Biochemist: Which surface does this nanobody cover? The target is a DUF3253 domain-containing protein from Alphaproteobacteria, and I number both chains sequentially, without an antibody scheme.

Target: MIDTNDADQNAASSGANAIGTSDPVAVDPVASVILEVLGAAKPGGFVSPEEVARAVAEARRKRNDPPDLWRRYLAAVKQQAIHLARAGEIQVLRKGQPVGDPARVKGVIRYRLPS

Starting nanobody: QVQLVESGGGLVQAGDSLRLSCAASGRIRGVLGGGWFRQALGKEREFVAVISWNLGITYYTDSVKGRFTISRDNAKNTVYLQMNSLKPEDTAVYYCARADYPTYIGDFGPSDASYWGQGTQVTVSS

The two are predicted to dock like this:
């Protein structure tokens, strides 16, 4: 089965690759950065949505982009984090505790890789 | 499946430089752009360097810091190891490796690798 329309290019150019063959899962570029930031943290370390959004911005920054480019990506980061958490690939935390439903969490959240 | 192909090994004299390349065929899901390990005759395979794919975060084993530089070219799906000021102690078969999600890249070891290249010999004569 073939991938979505532009998954090959996106996966190869903007993030760690998940391929489109007998259906390797195509990895969303923002999801790829979430996993990379968490993988670069110390084991058990917490990462904020802002930290990830800043990393996305740096990976995509063009000449003359404003310093606050990261704000454009914050919603996408949170949305992709919910997807990854539902797939068991990351944890969404509130007050240091994994949440039950990452789509319903309110307040200040953090991310980490599962232990 | 992903295949990794190393190139750039060879025989050089102490103080010389070499540049290794590792091209990946096919898509890679992992956060890891690539890593290098080496195995000297009669020794266990040891970590040399690793680089992350999107952010270019790097780690090196202590014995190569300041001499070796890992880099990647995302458009070519290729990882490089620039080896300067080579010493006879650097003589080994060099293997490139990549890893699946999720993994911690700061303590990347041989058991964390999902894909391996065939290896390329580097020999440094005194």
């Amino acid at each position: 089965m073939i991938d979505t329309n532009d998954a090959d290019q996106n996966a190869a150019s903007s993030g760690a690759n998940a391929i489109g063959t007998s259906d390797p899962v195509a990895v969303d570029p923002v999801a790829s950065v979430i996993l990379e930031v968490l993988g670069a943290a110390k084991p058990g370390g917490f990462v904020s949505p802002e930290e990830v959004a800043r990393a996305v911005a740096e990976a995509r920054r063009k000449r003359n982009d404003p310093p606050d480019l990261w704000r454009r990506y914050l919603a996408a980061v949170k949305q992709q984090a919910i997807h990854l958490a539902r797939a068991g690939e990351i944890q969404v935390l509130r007050k240091g505790q994994p949440v039950g439903d990452p789509a319903r969490v309110k307040g200040v959240i953090r991310y980490r890789l599962p232990s | 499946q992903v295949q990794l192909v190393e190139s750039g090994g060879g025989l050089v004299q102490a103080g010389d430089s070499l540049r290794l390349s590792c091209a990946a065929s096919g898509r890679i899901r992992g956060v890891l752009g690539g890593g290098w390990f080496r195995q000297a005759l009669g020794k266990e395979r040891e970590f040399v360097a690793v680089i992350s794919w999107n952010l270019g975060i790097t780690y090196y084993t202590d014995s190569v810091k300041g001499r070796f530089t890992i880099s990647r070219d995302n458009a070519k799906n290729t990882v490089y190891l620039q080896m300067n000021s080579l010493k006879p102690e650097d003589t080994a078969v060099y293997y490139c490796a990549r890893a699946d999600y999720p993994t911690y890249i700061g303590d990347f070891g041989p058991s964390d690798a999902s894909y391996w290249g065939q290896g390329t010999q580097v020999t440094v004569s005194s």

Structural biologist: Mainly the target's helix from S32 to A40, the following loop through P43, and nearby L113. The binder's CDR2 surrounds target E36, while CDR3 lies over G39 and the loop. All structures and outcomes here are model predictions, so experiments might show different effects.

Biochemist: The starting design is our reference. What do G26Q and N54L do to the binder?

Structural biologist: The modelled interface deteriorates sharply. Binder G26 only grazes target I19, but N54 hydrogen-bonds to target S32 and E36. Leucine's side chain cannot do that, though either substitution could be responsible, and the variant has no reliable pose to inspect.

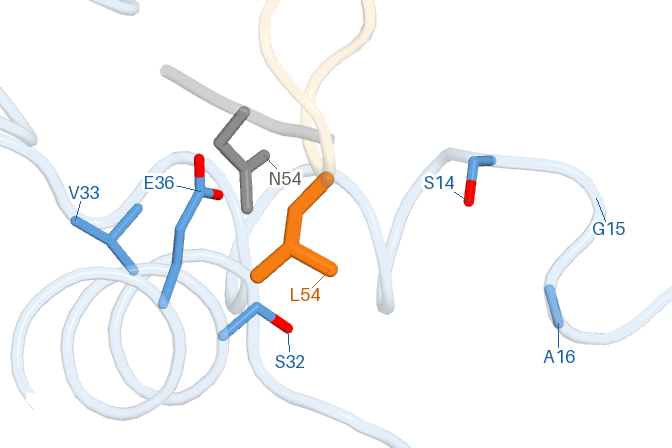
N54L near target S32, V33 and E36, with the old side chain gray, the new one orange and target residues blue. Each close-up shows one of several predicted models, with close polar atoms joined by dashes; some don't hold up in repeat predictions, and the text doesn't count them.

Biochemist: And D100L, in CDR3?

Structural biologist: It is predicted to be harmful. Binder D100 has no consistent target contact, and the variant's placement is uncertain, so contacts don't explain this.

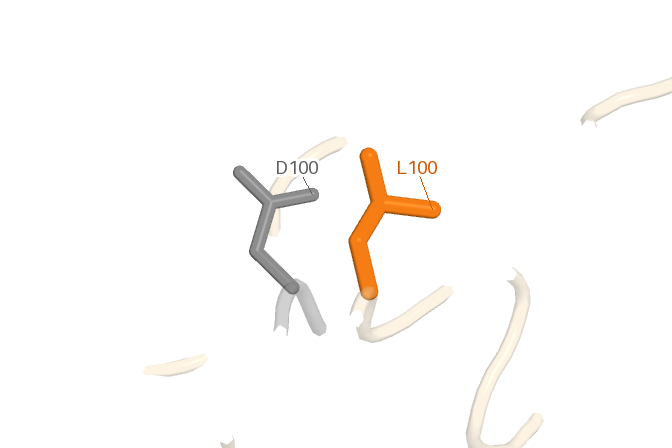
D100L, with no target residue close enough to draw.

Biochemist: How about L55F with Y101G?

Structural biologist: The pair scores below the reference. Binder L55 rests against target E36 and A55, and Y101 against L35. A bulkier ring at 55 or a more flexible CDR3 might be the cause, but no dependable pose emerges.

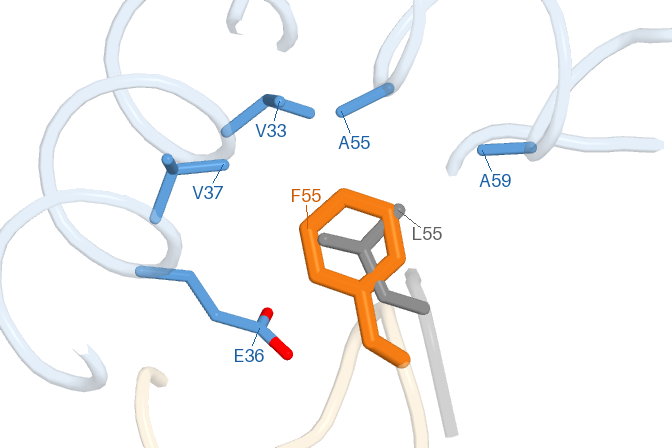
L55F beside target V33, E36, V37, A55 and A59.

Biochemist: What happens with Y104S?

Structural biologist: Predicted binding is reduced. The binder's tyrosine spreads across target G39, A41, K42, P43 and L113. Serine is probably too small to cover that patch, although its position is unresolved.

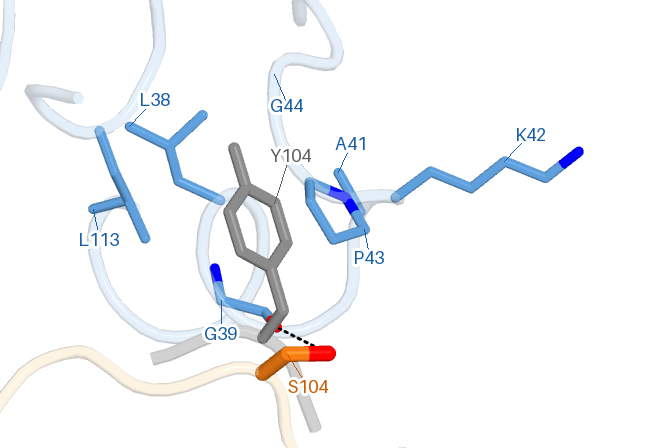
Y104S near target G39, A41, K42, P43 and L113.

Biochemist: Back in CDR2, S52I?

Structural biologist: That variant is predicted to bind worse. Binder S52 hydrogen-bonds to target E36. Isoleucine lacks the hydroxyl and branches right beside the backbone, which may fit awkwardly; without a trustworthy pose, that remains a guess.

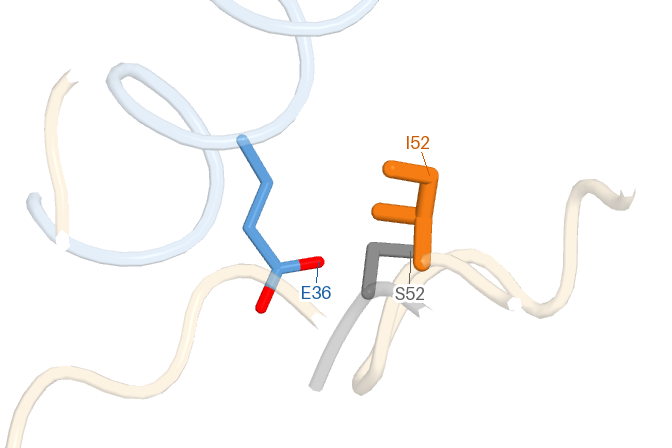
S52I next to target E36.

Biochemist: This round combines T103I, Y104H and I105F.

Structural biologist: The modelled interface improves, and this becomes the reference. Binder H104 keeps the tyrosine's contacts with target P43 and L113 and hydrogen-bonds to the A41 backbone. F105 retains the backbone bond to target G39 and leans on E36 and G39 instead of A40, while position 103 stays peripheral. The pose shifts, bringing binder L55 against target V33 and letting Y59 bond to the A40 backbone. Rings may suit the exposed backbone around G39, but no substitution can be credited alone.

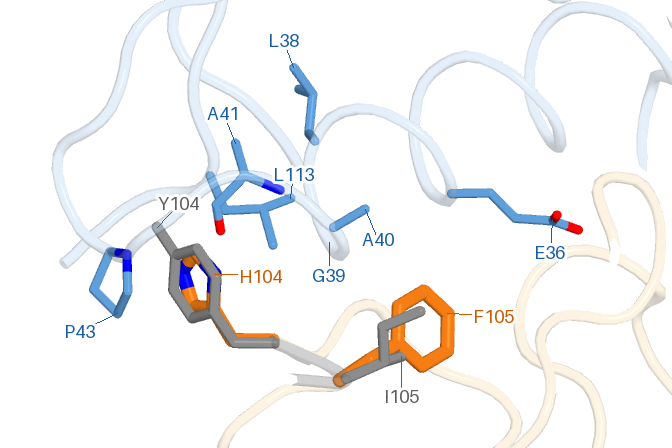
Y104H and I105F beside target E36, G39, A41, P43 and L113.

Biochemist: And Y101K on top of that?

Structural biologist: It is predicted to be helpful and is carried forward. Neither this reference's tyrosine nor the lysine touches the target consistently, and binder H104 loses target P43 as the pose adjusts. The contacts leave the gain unexplained.

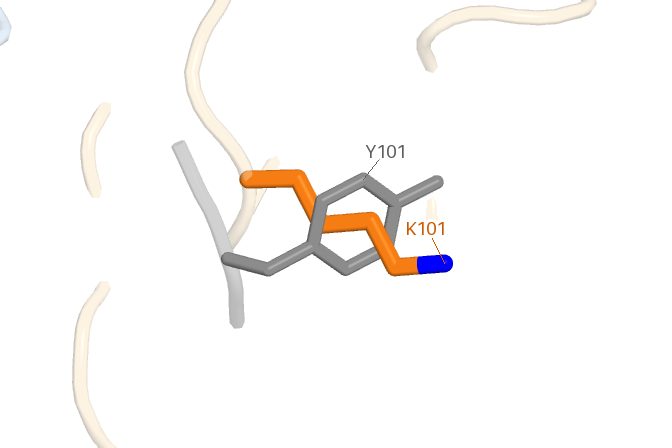
Y101K, with no target residue within drawing range.

Biochemist: What about G106S with D107N?

Structural biologist: Predicted binding is improved, giving a new reference. Binder 106 still brushes target G39, and both new residues now skim P43. H104 regains P43 and picks up its bond to the A41 backbone. Stiffening the loop or removing a charge may help seat that histidine.

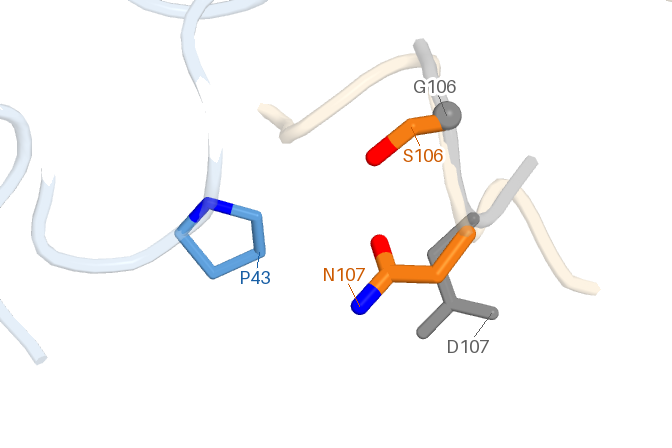
G106S and D107N near target P43.

Biochemist: How do L32R and F105N fare?

Structural biologist: They score far below the reference. Binder L32 sits against target S32 and L35, whereas arginine only skims the area. N105 keeps none of the phenylalanine's contacts, even the backbone bond to G39, and the nanobody docks differently. Both swaps put polar groups where hydrophobic ones covered the helix, a plausible cause.

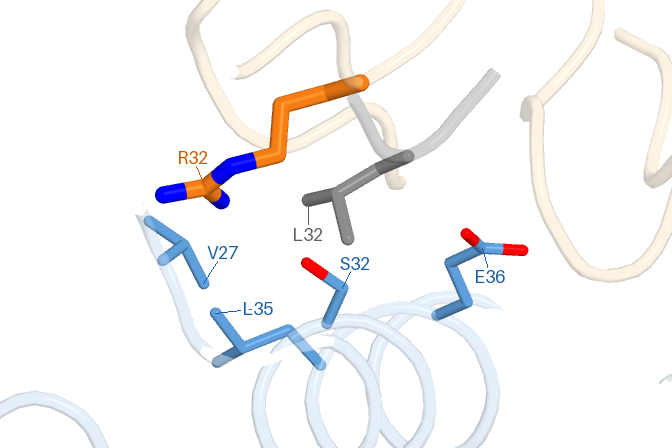
L32R near target V27, S32, L35 and E36.

Biochemist: What does S52L do?

Structural biologist: It is predicted to be harmless, but brings no gain and isn't kept. Leucine touches target E36 without serine's hydrogen bond, while binder L55 moves from target V33 to V37. That bond looks dispensable here, so isoleucine's trouble may have been its shape or the earlier reference.

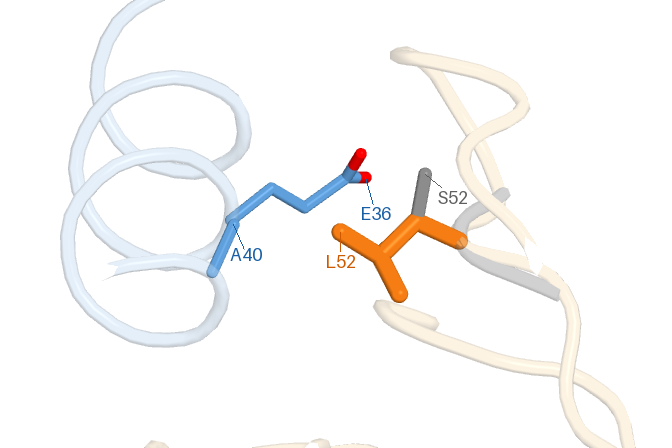
S52L near target E36 and A40, with the old binder overlaid on the new pose.

Biochemist: And G30L together with W53S?

Structural biologist: Predicted binding is essentially unchanged, so the reference stays. Both positions contact the target only lightly, before and after. Binder R29 gains a salt bridge to target E89, while N54 loses a hydrogen bond to E36; such changes may offset each other.

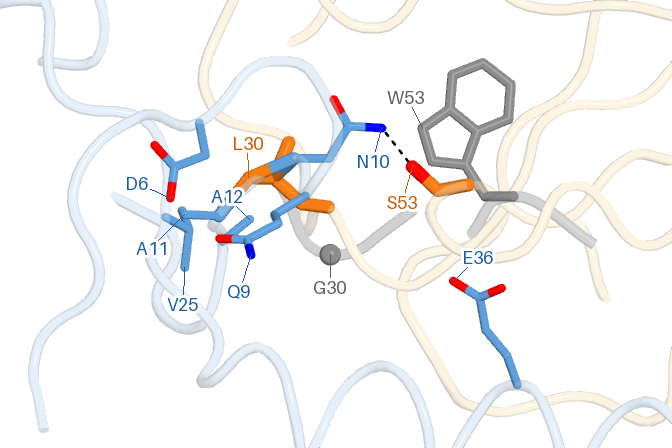
G30L and W53S with target residues including V25 and E36.

Biochemist: What about larger rings, N54Y and I57W?

Structural biologist: They score level with the reference and are dropped. Binder Y54 gives up asparagine's side-chain bond to target E36, keeps the backbone one, and lies against P29, S32 and V33. Where I57 grazed target A40, tryptophan reaches N5, V37 and A40, but binder Y59 loses its bond to A40. The extra coverage seems only to balance the losses.

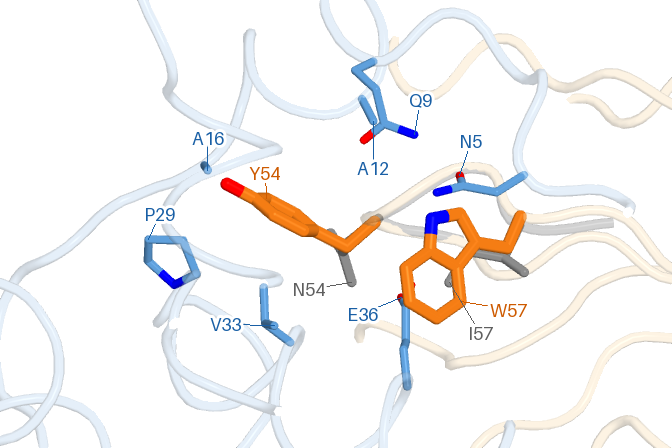
N54Y and I57W near target N5, P29, V33 and E36, with the old binder overlaid on the new pose.

Biochemist: And L32F alone?

Structural biologist: The modelled interface deteriorates. Phenylalanine keeps target L35 but loses the leucine's contact with S32, and binder P102 leaves E89. Leucine's shape apparently suits this part of the helix better.

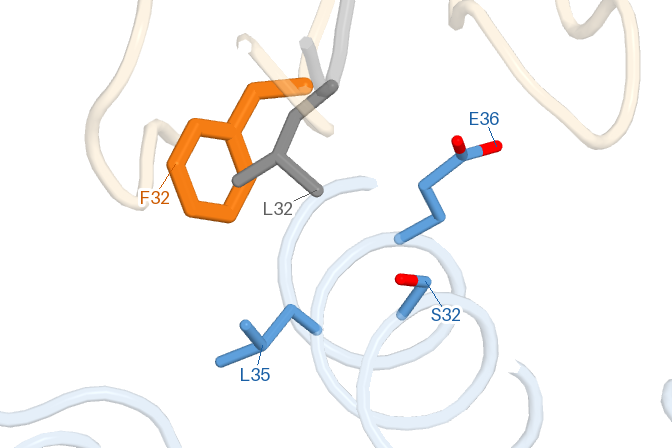
L32F beside target S32, L35 and E36.

Biochemist: Next, S52Q with F105Y?

Structural biologist: Predicted binding is about the same, and neither is kept. Binder Q52 bonds to the backbone of target E36, and Y105 reproduces the phenylalanine's contacts, suggesting the ring is what matters. Binder W53 gains a backbone bond to E36, while Y59 and H104 lose their bonds to A40 and A41.

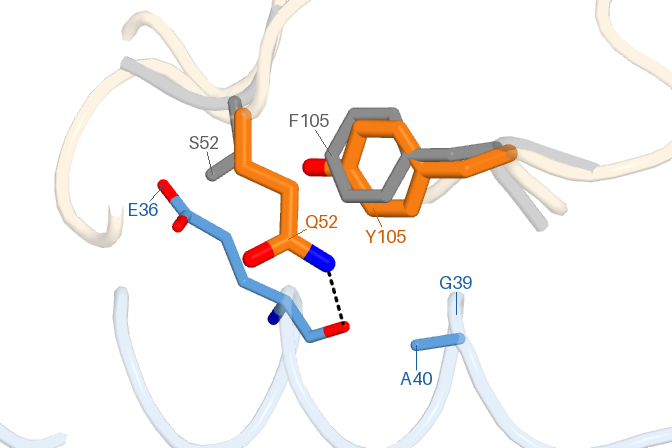
S52Q and F105Y near target E36, G39 and A40, with the old binder overlaid on the new pose.

Biochemist: How about S52G with I103F?

Structural biologist: This design is predicted to bind better and becomes the reference. Binder S52 and N54 lose their side-chain bonds to target E36, but the backbones of W53, G56 and I57 now bond to it. Glycine may make room for CDR2 to cradle the carboxylate with backbone amides. F103, like isoleucine, only brushes target G39 and L113, though it may contribute.

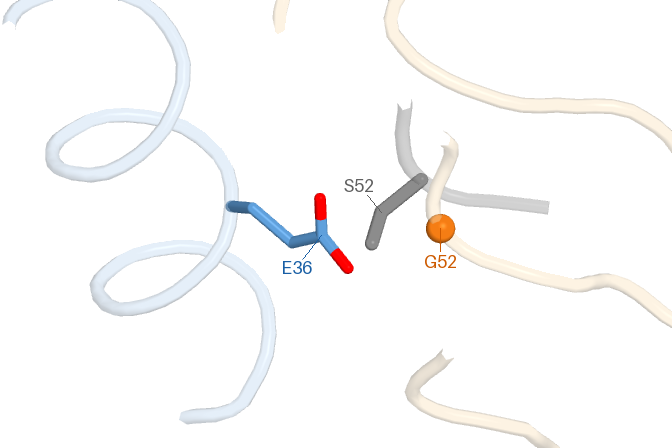
S52G next to target E36.

Biochemist: What follows from R29N and F103G?

Structural biologist: Predicted binding is greatly reduced. Neither residue at binder 29 holds a steady contact, and 103 remains marginal. Yet binder I57 loses its bond to target E36, P102 leaves L113, and F105 no longer presses against G39. Glycine might loosen CDR3, but direct contacts don't account for so large a drop.

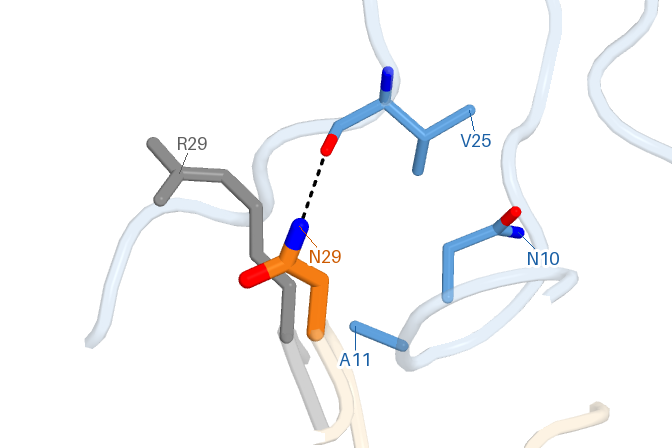
R29N near target N10, A11 and V25, with the old binder overlaid on the new pose.

Biochemist: And G56S with F103I?

Structural biologist: The pair is predicted to be harmful. Binder S56 keeps the backbone bond to target E36, and I103 stays peripheral. L32 loses target L35, although V31 takes up that contact. Perhaps the CDR2 turn prefers glycine, or 103 prefers phenylalanine; the contacts cannot decide.

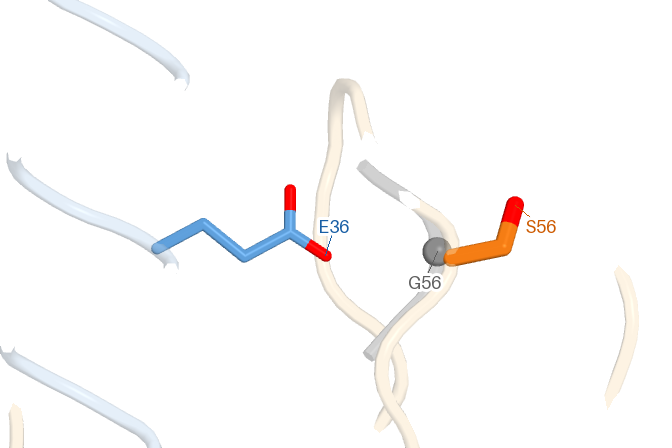
G56S beside target E36, with the old binder overlaid on the new pose.

Biochemist: Which design comes out best overall?

Structural biologist: The one carrying S52G, Y101K, T103F, Y104H, I105F, G106S and D107N. It scores far above the start, with a confidently modelled interface.

Final nanobody: QVQLVESGGGLVQAGDSLRLSCAASGRIRGVLGGGWFRQALGKEREFVAVIGWNLGITYYTDSVKGRFTISRDNAKNTVYLQMNSLKPEDTAVYYCARADKPFHFSNFGPSDASYWGQGTQVTVSS

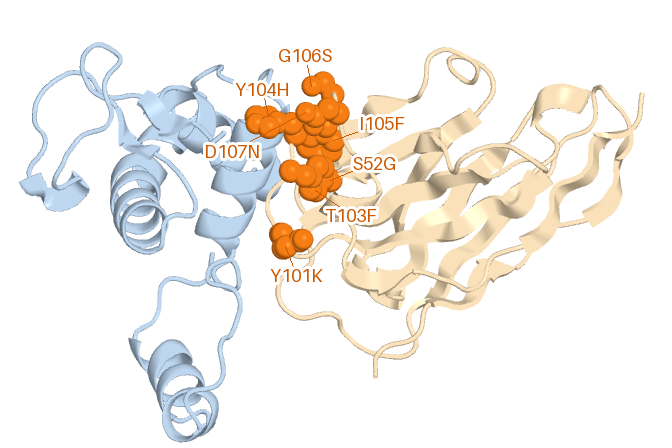
The final complex, with the target pale blue, the binder pale orange and side chains differing from the start as orange spheres.

Biochemist: So what does this target want from a binder?

Structural biologist: The predictions favor wrapping target E36 in the backbone of binder residues 53 to 57, with glycines at 52 and 56. They favor hydrophobic cover along the helix: binder L32 on target S32 and L35, L55 on V33, P102 on L35 and L113, and an aromatic ring at 105 over E36 and G39. At binder 104 they favor a ring spanning target P43 and L113, with histidine also bonding to the A41 backbone.

They disfavor phenylalanine at binder 32, isoleucine at 52, serine at 104 and, judging only from a pair, polar residues at 32 and 105. Positions with little target contact also need care, since predicted binding falls with D100L and with R29N plus F103G.